Scientist: The target is a DUF1569 domain-containing protein from Flavobacteriaceae.

Target sequence: MPRDILAKLKEDTPAAWGMMTPQHMLEHLEMSYRIAAGQIQDFEIVTPLEYIEKVRETLWNYQPMPKNYGFPLLPKDKLADLKHENLDTAKKQLLEARKAYLQFFRENPNATTKNAVFGEPSKFEWELLERKHINHHFEQFGLW

Starting minibinder: MRRRRRRLTREERELRAILASALGFFFFLLEEILRTDGSSSEERREEVERARERFKRLLNRRFN

Backbone model:
Amino acid sequence: MPRDILAKLKEDTPAAWGMMTPQHMLEHLEMSYRIAAGQIQDFEIVTPLEYIEKVRETLWNYQPMPKNYGFPLLPKDKLADLKHENLDTAKKQLLEARKAYLQFFRENPNATTKNAVFGEPSKFEWELLERKHINHHFEQFGLW
Amino acid sequence: MRRRRRRLTREERELRAILASALGFFFFLLEEILRTDGSSSEERREEVERARERFKRLLNRRFN
């Protein structure tokens, strides 16, 4: 994740879709990396057992994440709380979370960690997911 | 079960955000899987709606 691309992101950079602000998006990506690194694992897998394998198969296709796939269980006017003081802090914390994720799997290449949708993806499956996730949100904010 | 709105801790709000985001994505994938498996449009809507209502109730119980 290049620092030069994150430097383009300003507090008022508009999203092409959805209701996230730039900082909400960065903190959402940070959380994904910390989950992948095993730092946040106190949650349940929501995908029923009979669908886990088919759901994981979608990581292996070239389809991007869908735009506006919906968050219908919570009101759109209730974005997640921001954790960080400002956008620059959120950028730093995202870079740190990605470093921790890469280090975790460098040290534990055969480990799995829990994902609420995909069950227990492997290192490579996490890489596929995080690539789709980054592409989606960077496109969302015009970063590439 | 009677639902009461209580104040959530920061950690509980983060967990709710994780699960709600995951569920939204899961419902999209479920619809695609069912379509690929040959389910009719009506069958897909019914199955996804049942899943949505079930998890809506689970989230309310967990966080209220």

Colleague: Every structure and binding outcome here is a computed prediction, not a measurement.

Scientist: What does R16L/G24N/A51M do to the binder?

Colleague: It is predicted to be advantageous and becomes the current lead. Binder G24 only grazed the target, whereas N24 rests against target Y69 and F71 and hydrogen-bonds to the F71 backbone. On the binder's second helix, M51 reaches target P48, while L16 makes no lasting contact. The longer side chains at 24 and 51 may fill unused space, though their contributions cannot be separated.

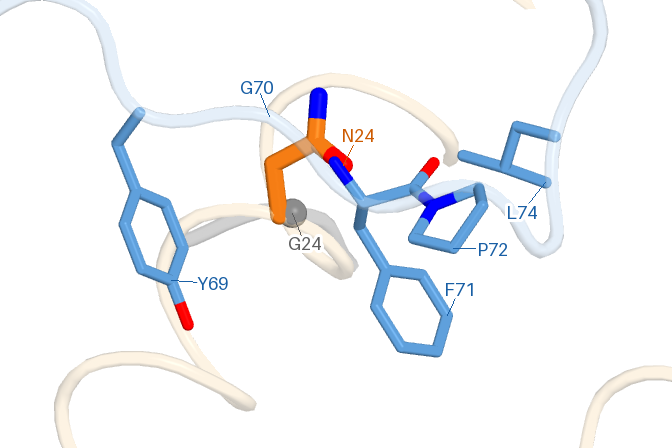
G24N near target Y69 and F71, with the old side chain gray, the new one orange and target residues blue. Only one of the repeated predictions is pictured each time, with dashes for its possible hydrogen bonds; some don't hold up in repeat predictions, and the text doesn't count them.

Scientist: What about A22G/F25K/L29S?

Colleague: That is predicted to be severely damaging. On the binder's first helix, K25 loses the phenylalanine's contacts with target P66 and F118, S29 lets go of target T58 and F118, and G22 hardly reaches anything. Charged or small side chains probably cover this largely nonpolar patch poorly.

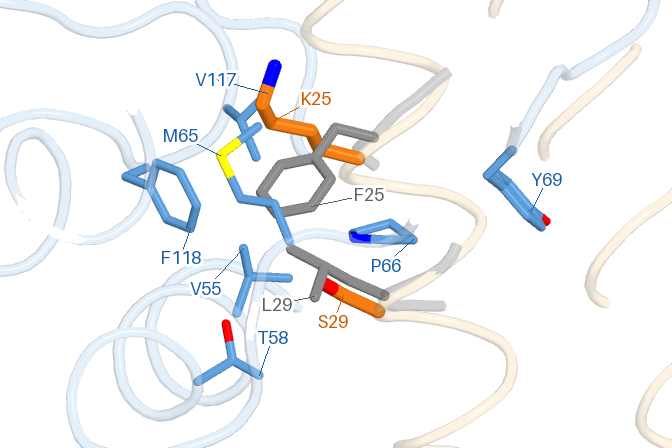
F25K and L29S beside target V55, T58, P66 and F118.

Scientist: And E14P/L19F/L29M?

Colleague: Heavy damage is predicted. Binder F19 gains packing against target F43, E44 and V46, but M29 keeps only target T58, losing V55 and F118. Proline at 14 may also distort the first helix, since it lacks a backbone hydrogen-bond donor.

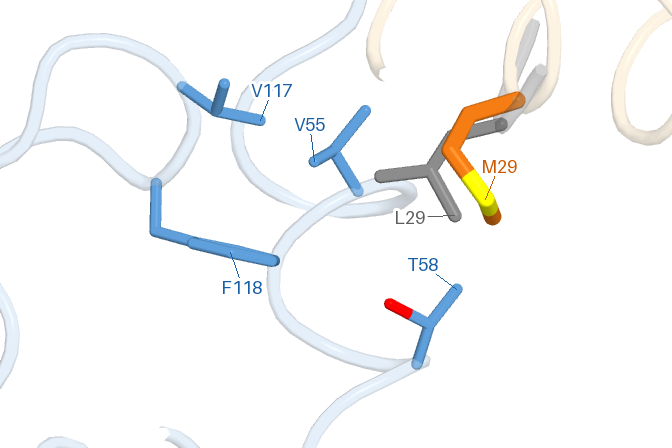
L29M with target V55, T58 and F118.

Scientist: How does R13A/A22Q/L23A compare?

Colleague: It is predicted to be very damaging. Binder A13 gives up the salt bridge to target D81, and A23 retreats from target V46, while Q22 lies against target A116 and V117. Losing both a charge pair and nonpolar bulk could explain it.

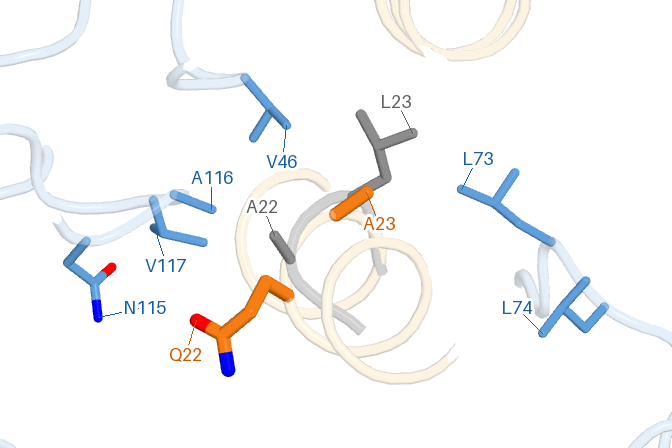
A22Q and L23A near target V46, A116 and V117.

Scientist: What happens with R13Q/A22E/F55A?

Colleague: This mutant is predicted to be advantageous, so it replaces the current lead. Binder Q13 trades the salt bridge for hydrogen bonds to target D81, including its backbone. Binder E22 hydrogen-bonds to target N115 and H133, which alanine's side chain cannot do. A55 relinquishes the phenylalanine's packing on target V46 and P48, and the binder shifts position. The new polar partnerships plausibly outweigh that loss.

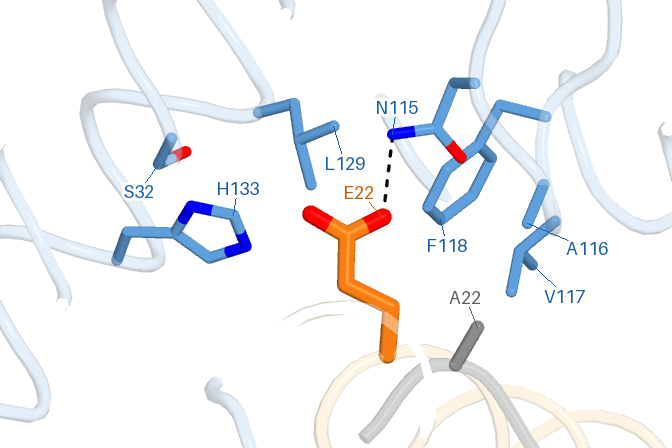
A22E among target N115, V117 and H133.

Scientist: What of F25I/F27I/E47L?

Colleague: The prediction is severely damaging, with no reliable bound arrangement. In the current lead, binder F25 sits against target M65, P66, F118 and K132, binder F27 meets target L73, and binder E47 hydrogen-bonds to target Y51. Isoleucines may be poor replacements for those broad rings, and leucine cannot supply that bond.

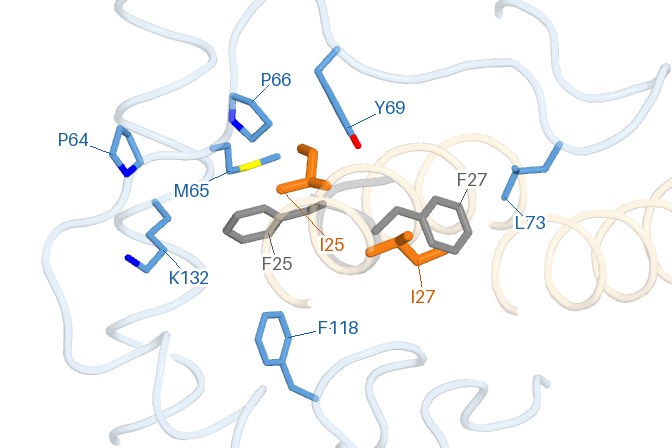
F25I and F27I overlaid on the earlier design's pose, near target P66, L73 and F118.

Scientist: How does E14I/F25Y/A55V fare?

Colleague: It is predicted to be damaging. Binder I14 loses the glutamate's hydrogen bond to target H28, and neighboring Q13 loses one to target D81. Binder Y25 keeps most of the ring's contacts but not target K132. The lost polar contacts may matter more than the packing binder V55 adds on target V46 and L73.

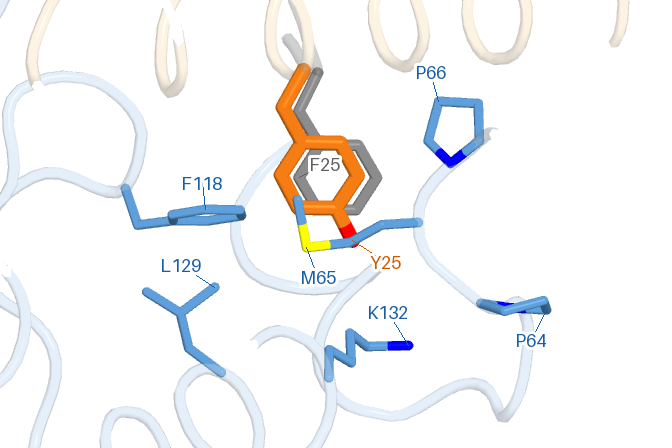
F25Y beside target M65, P66, F118 and K132.

Scientist: And S21D/F26D/L30W?

Colleague: That is predicted to be highly damaging, and the complex cannot be modelled with confidence. Binder S21 only skimmed the target, but F26 lay against target T47, V55 and V117, and L30 against target Y51. Burying aspartates there could be costly, and tryptophan may crowd the interface.

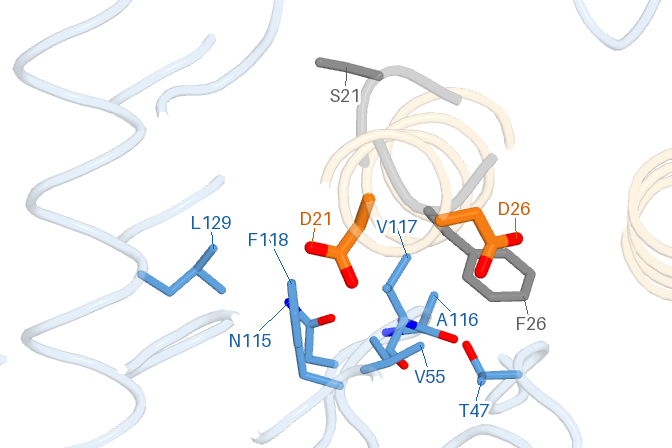
F26D and S21D superimposed on the earlier design's pose, near target T47, V55 and V117.

Scientist: What does E14I/L16R/F28Y give?

Colleague: It is predicted to be tolerated, with essentially no change, so the current lead stays. Binder I14 again lacks the bond to target H28 but touches target E27, M31 and K83, while binder E11 gains a salt bridge to K83. R16 keeps contact with target L74 but nears the similarly charged target K78, and Y28 retains target P66 and Y69. Gains and losses may cancel; evidently the H28 bond is dispensable here.

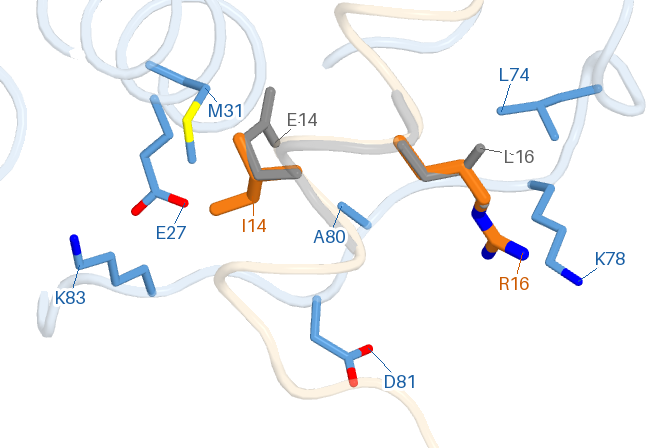
E14I and L16R near target M31, L74, K78 and K83.

Scientist: What about R5Y/L23M/F28N?

Colleague: This one is predicted to be damaging. Binder Y5, in a loop, finds no steady partner, and M23 loses target V117. N28 gains a hydrogen bond to the backbone of target G70 but loses target Q63, while binder E22 no longer bonds to target H133. Looser packing along the first helix may be responsible.

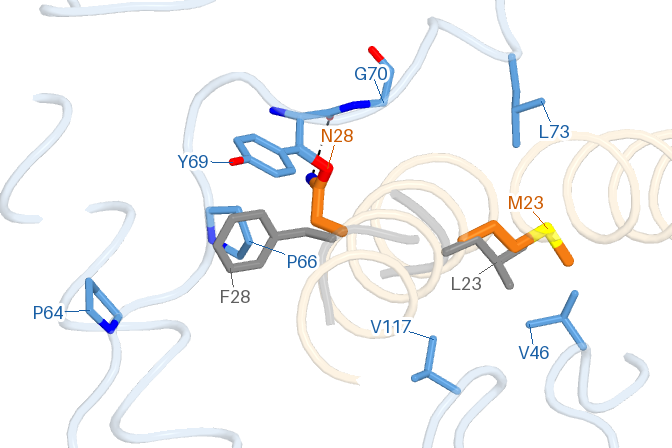
F28N and L23M with target P66, Y69, G70 and V117.

Scientist: And I18V/F26G/L58A?

Colleague: It is predicted to be advantageous and is carried forward as the current lead. Binder V18 keeps target H28 and M31 but releases S32 and I35. G26 gives up nearly all the ring's contacts, and A58 meets target E44 instead of V46. Meanwhile, binder E11 and L15 reach target M31, and E11 pairs with target K83. Smaller side chains may let the helix settle better, though the contacts alone do not explain the gain.

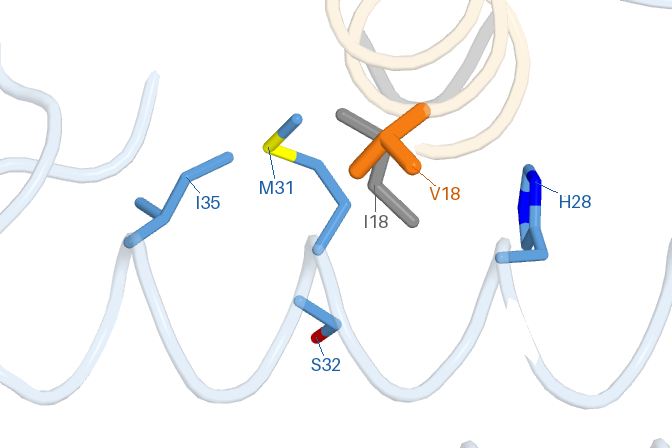
I18V beside target H28, M31, S32 and I35.

Scientist: How about E14I/L34F/A55L?

Colleague: The mutant is predicted to be strongly damaging. Binder I14 drops the bond to target H28, F34 meets target Y51 as leucine did, and L55 presses on target V46. Binder D37 loses its salt bridge to target K54, and binder R52 its bond to the target F71 backbone. Since E14I appeared in a tolerated mutant, added bulk at 34 or 55 is the likelier cause.

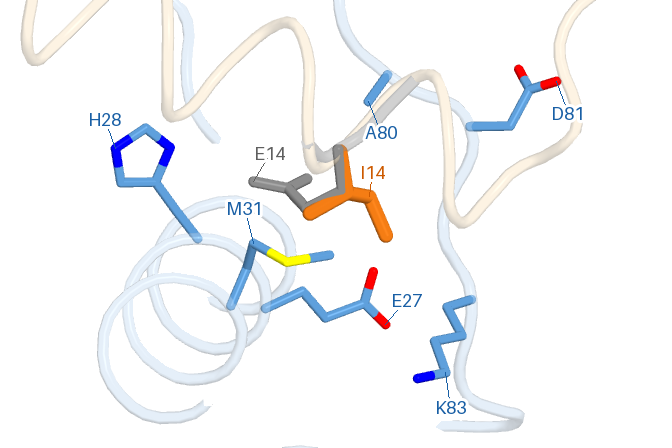
E14I near target E27, H28, M31 and K83.

Scientist: What happens with F27A/L34G/R61W?

Colleague: Substantial damage is predicted. Binder A27 trades target L73 for F71, G34 loses target Y51, and W61 forfeits the salt bridge to target E44 without finding another partner. These scattered losses probably add up, and glycine may loosen the helix.

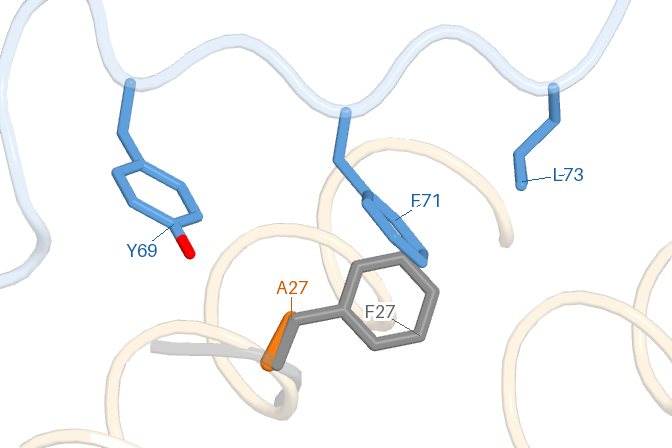
F27A with target Y69, F71 and L73.

Scientist: And E11T/L29W/A55L?

Colleague: It is predicted to be severely damaging, leaving no trustworthy model of the complex. Threonine cannot reproduce binder E11's salt bridges to target R34 and K83. Tryptophan may be too large where binder L29 fits against target T58 and F118, and leucine again enlarges binder position 55.

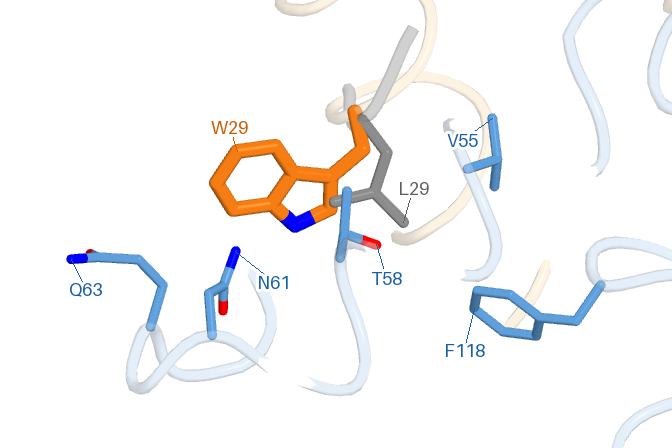
L29W near target V55, T58 and F118.

Scientist: What does A17T/R54L/R62H do?

Colleague: That is predicted to be very damaging. Binder T17, like alanine, only brushes the target. L54 loses the arginine's hydrogen bond to the target V46 backbone, and H62 still touches target D42 but without a salt bridge. Binder E11 also loses its pairing with target R34, so weaker charge complementarity may contribute.

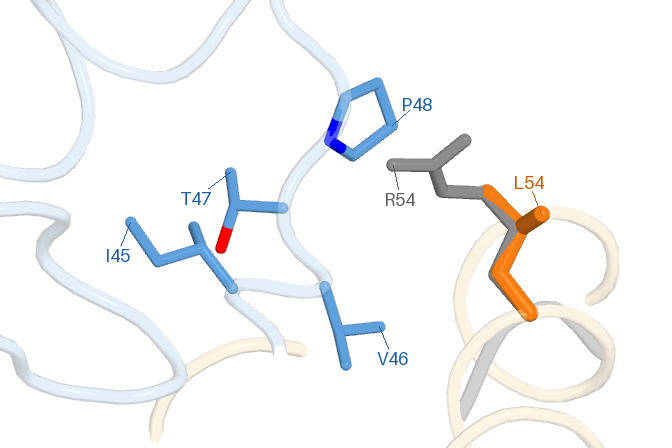
R54L beside target V46, T47 and P48.

Scientist: How does F25Y/R54A/R62K compare?

Colleague: It is predicted to be tolerated, about level with the current lead, which stays. Binder Y25 retains target M65, P66 and F118. A54 also lacks the bond to target V46, but K62 preserves the salt bridge to target D42. Alongside the previous mutant, this suggests that the charge at 62 matters more than the arginine at 54.

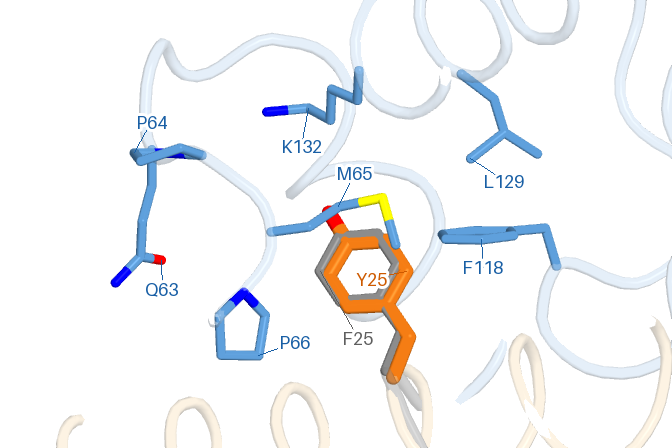
F25Y among target M65, P66, F118 and K132.

Scientist: And E14T/E47N/A55W?

Colleague: The prediction is damaging. Binder T14 keeps only target M31, and N47 still touches target Y51 but without the hydrogen bond. W55 packs against target V46 and L73, yet binder R52 and K56 lose target F71 and L73, respectively. The large ring may displace its neighbors.

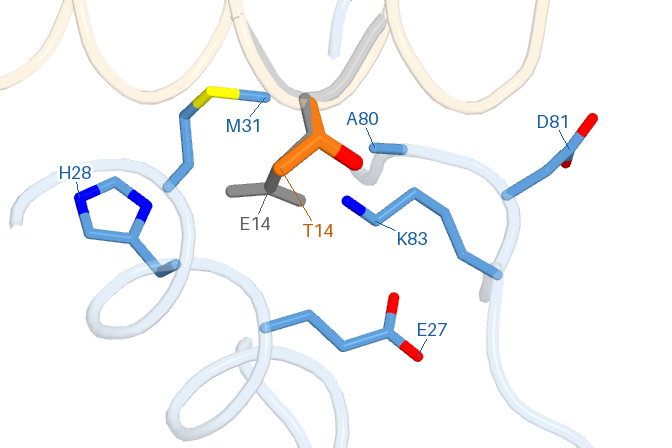
E14T near target E27, H28, M31 and A80.

Scientist: Which design is best overall?

Colleague: The one combining R16L/G24N/A51M, R13Q/A22E/F55A and I18V/F26G/L58A, predicted to bind far better than the start, with a confidently modelled interface.

Final sequence: MRRRRRRLTREEQELLAVLASELNFGFFLLEEILRTDGSSSEERREEVERMRERAKRALNRRFN

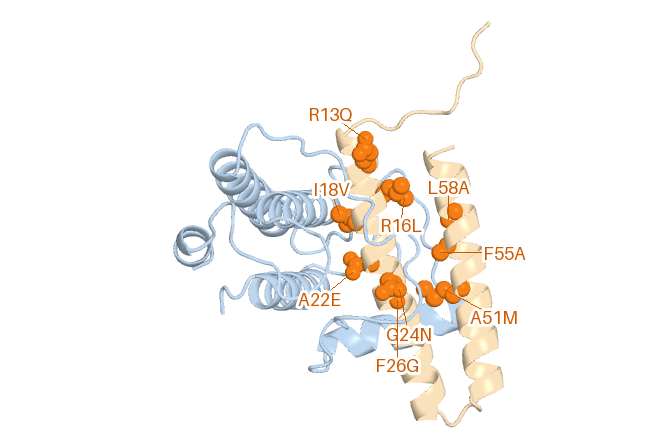
The whole final complex, with the target pale blue, the binder pale orange and side chains that differ from the start as orange spheres.

Scientist: What does this target want from a binder?

Colleague: The predictions favor a nonpolar face on the binder's first helix: an aromatic ring at 25 against target M65, P66 and F118, rings at 27 and 28 by target Y69, and leucines at 23, 29 and 34 against target V46, F118 and Y51, respectively. Around it, they favor hydrogen bonds from binder Q13 to target D81 and binder E22 to target N115 and H133. They also favor an acid at binder 11 for target R34 and K83, and positive charges at binder 61 and 62 for target E44 and D42.

Small residues suit binder 18, 26, 55 and 58 in the best model. The predictions disfavor replacing L29, enlarging A55 again, or putting charge at 25 or 26. Because substitutions always come in groups, each preference remains an inference.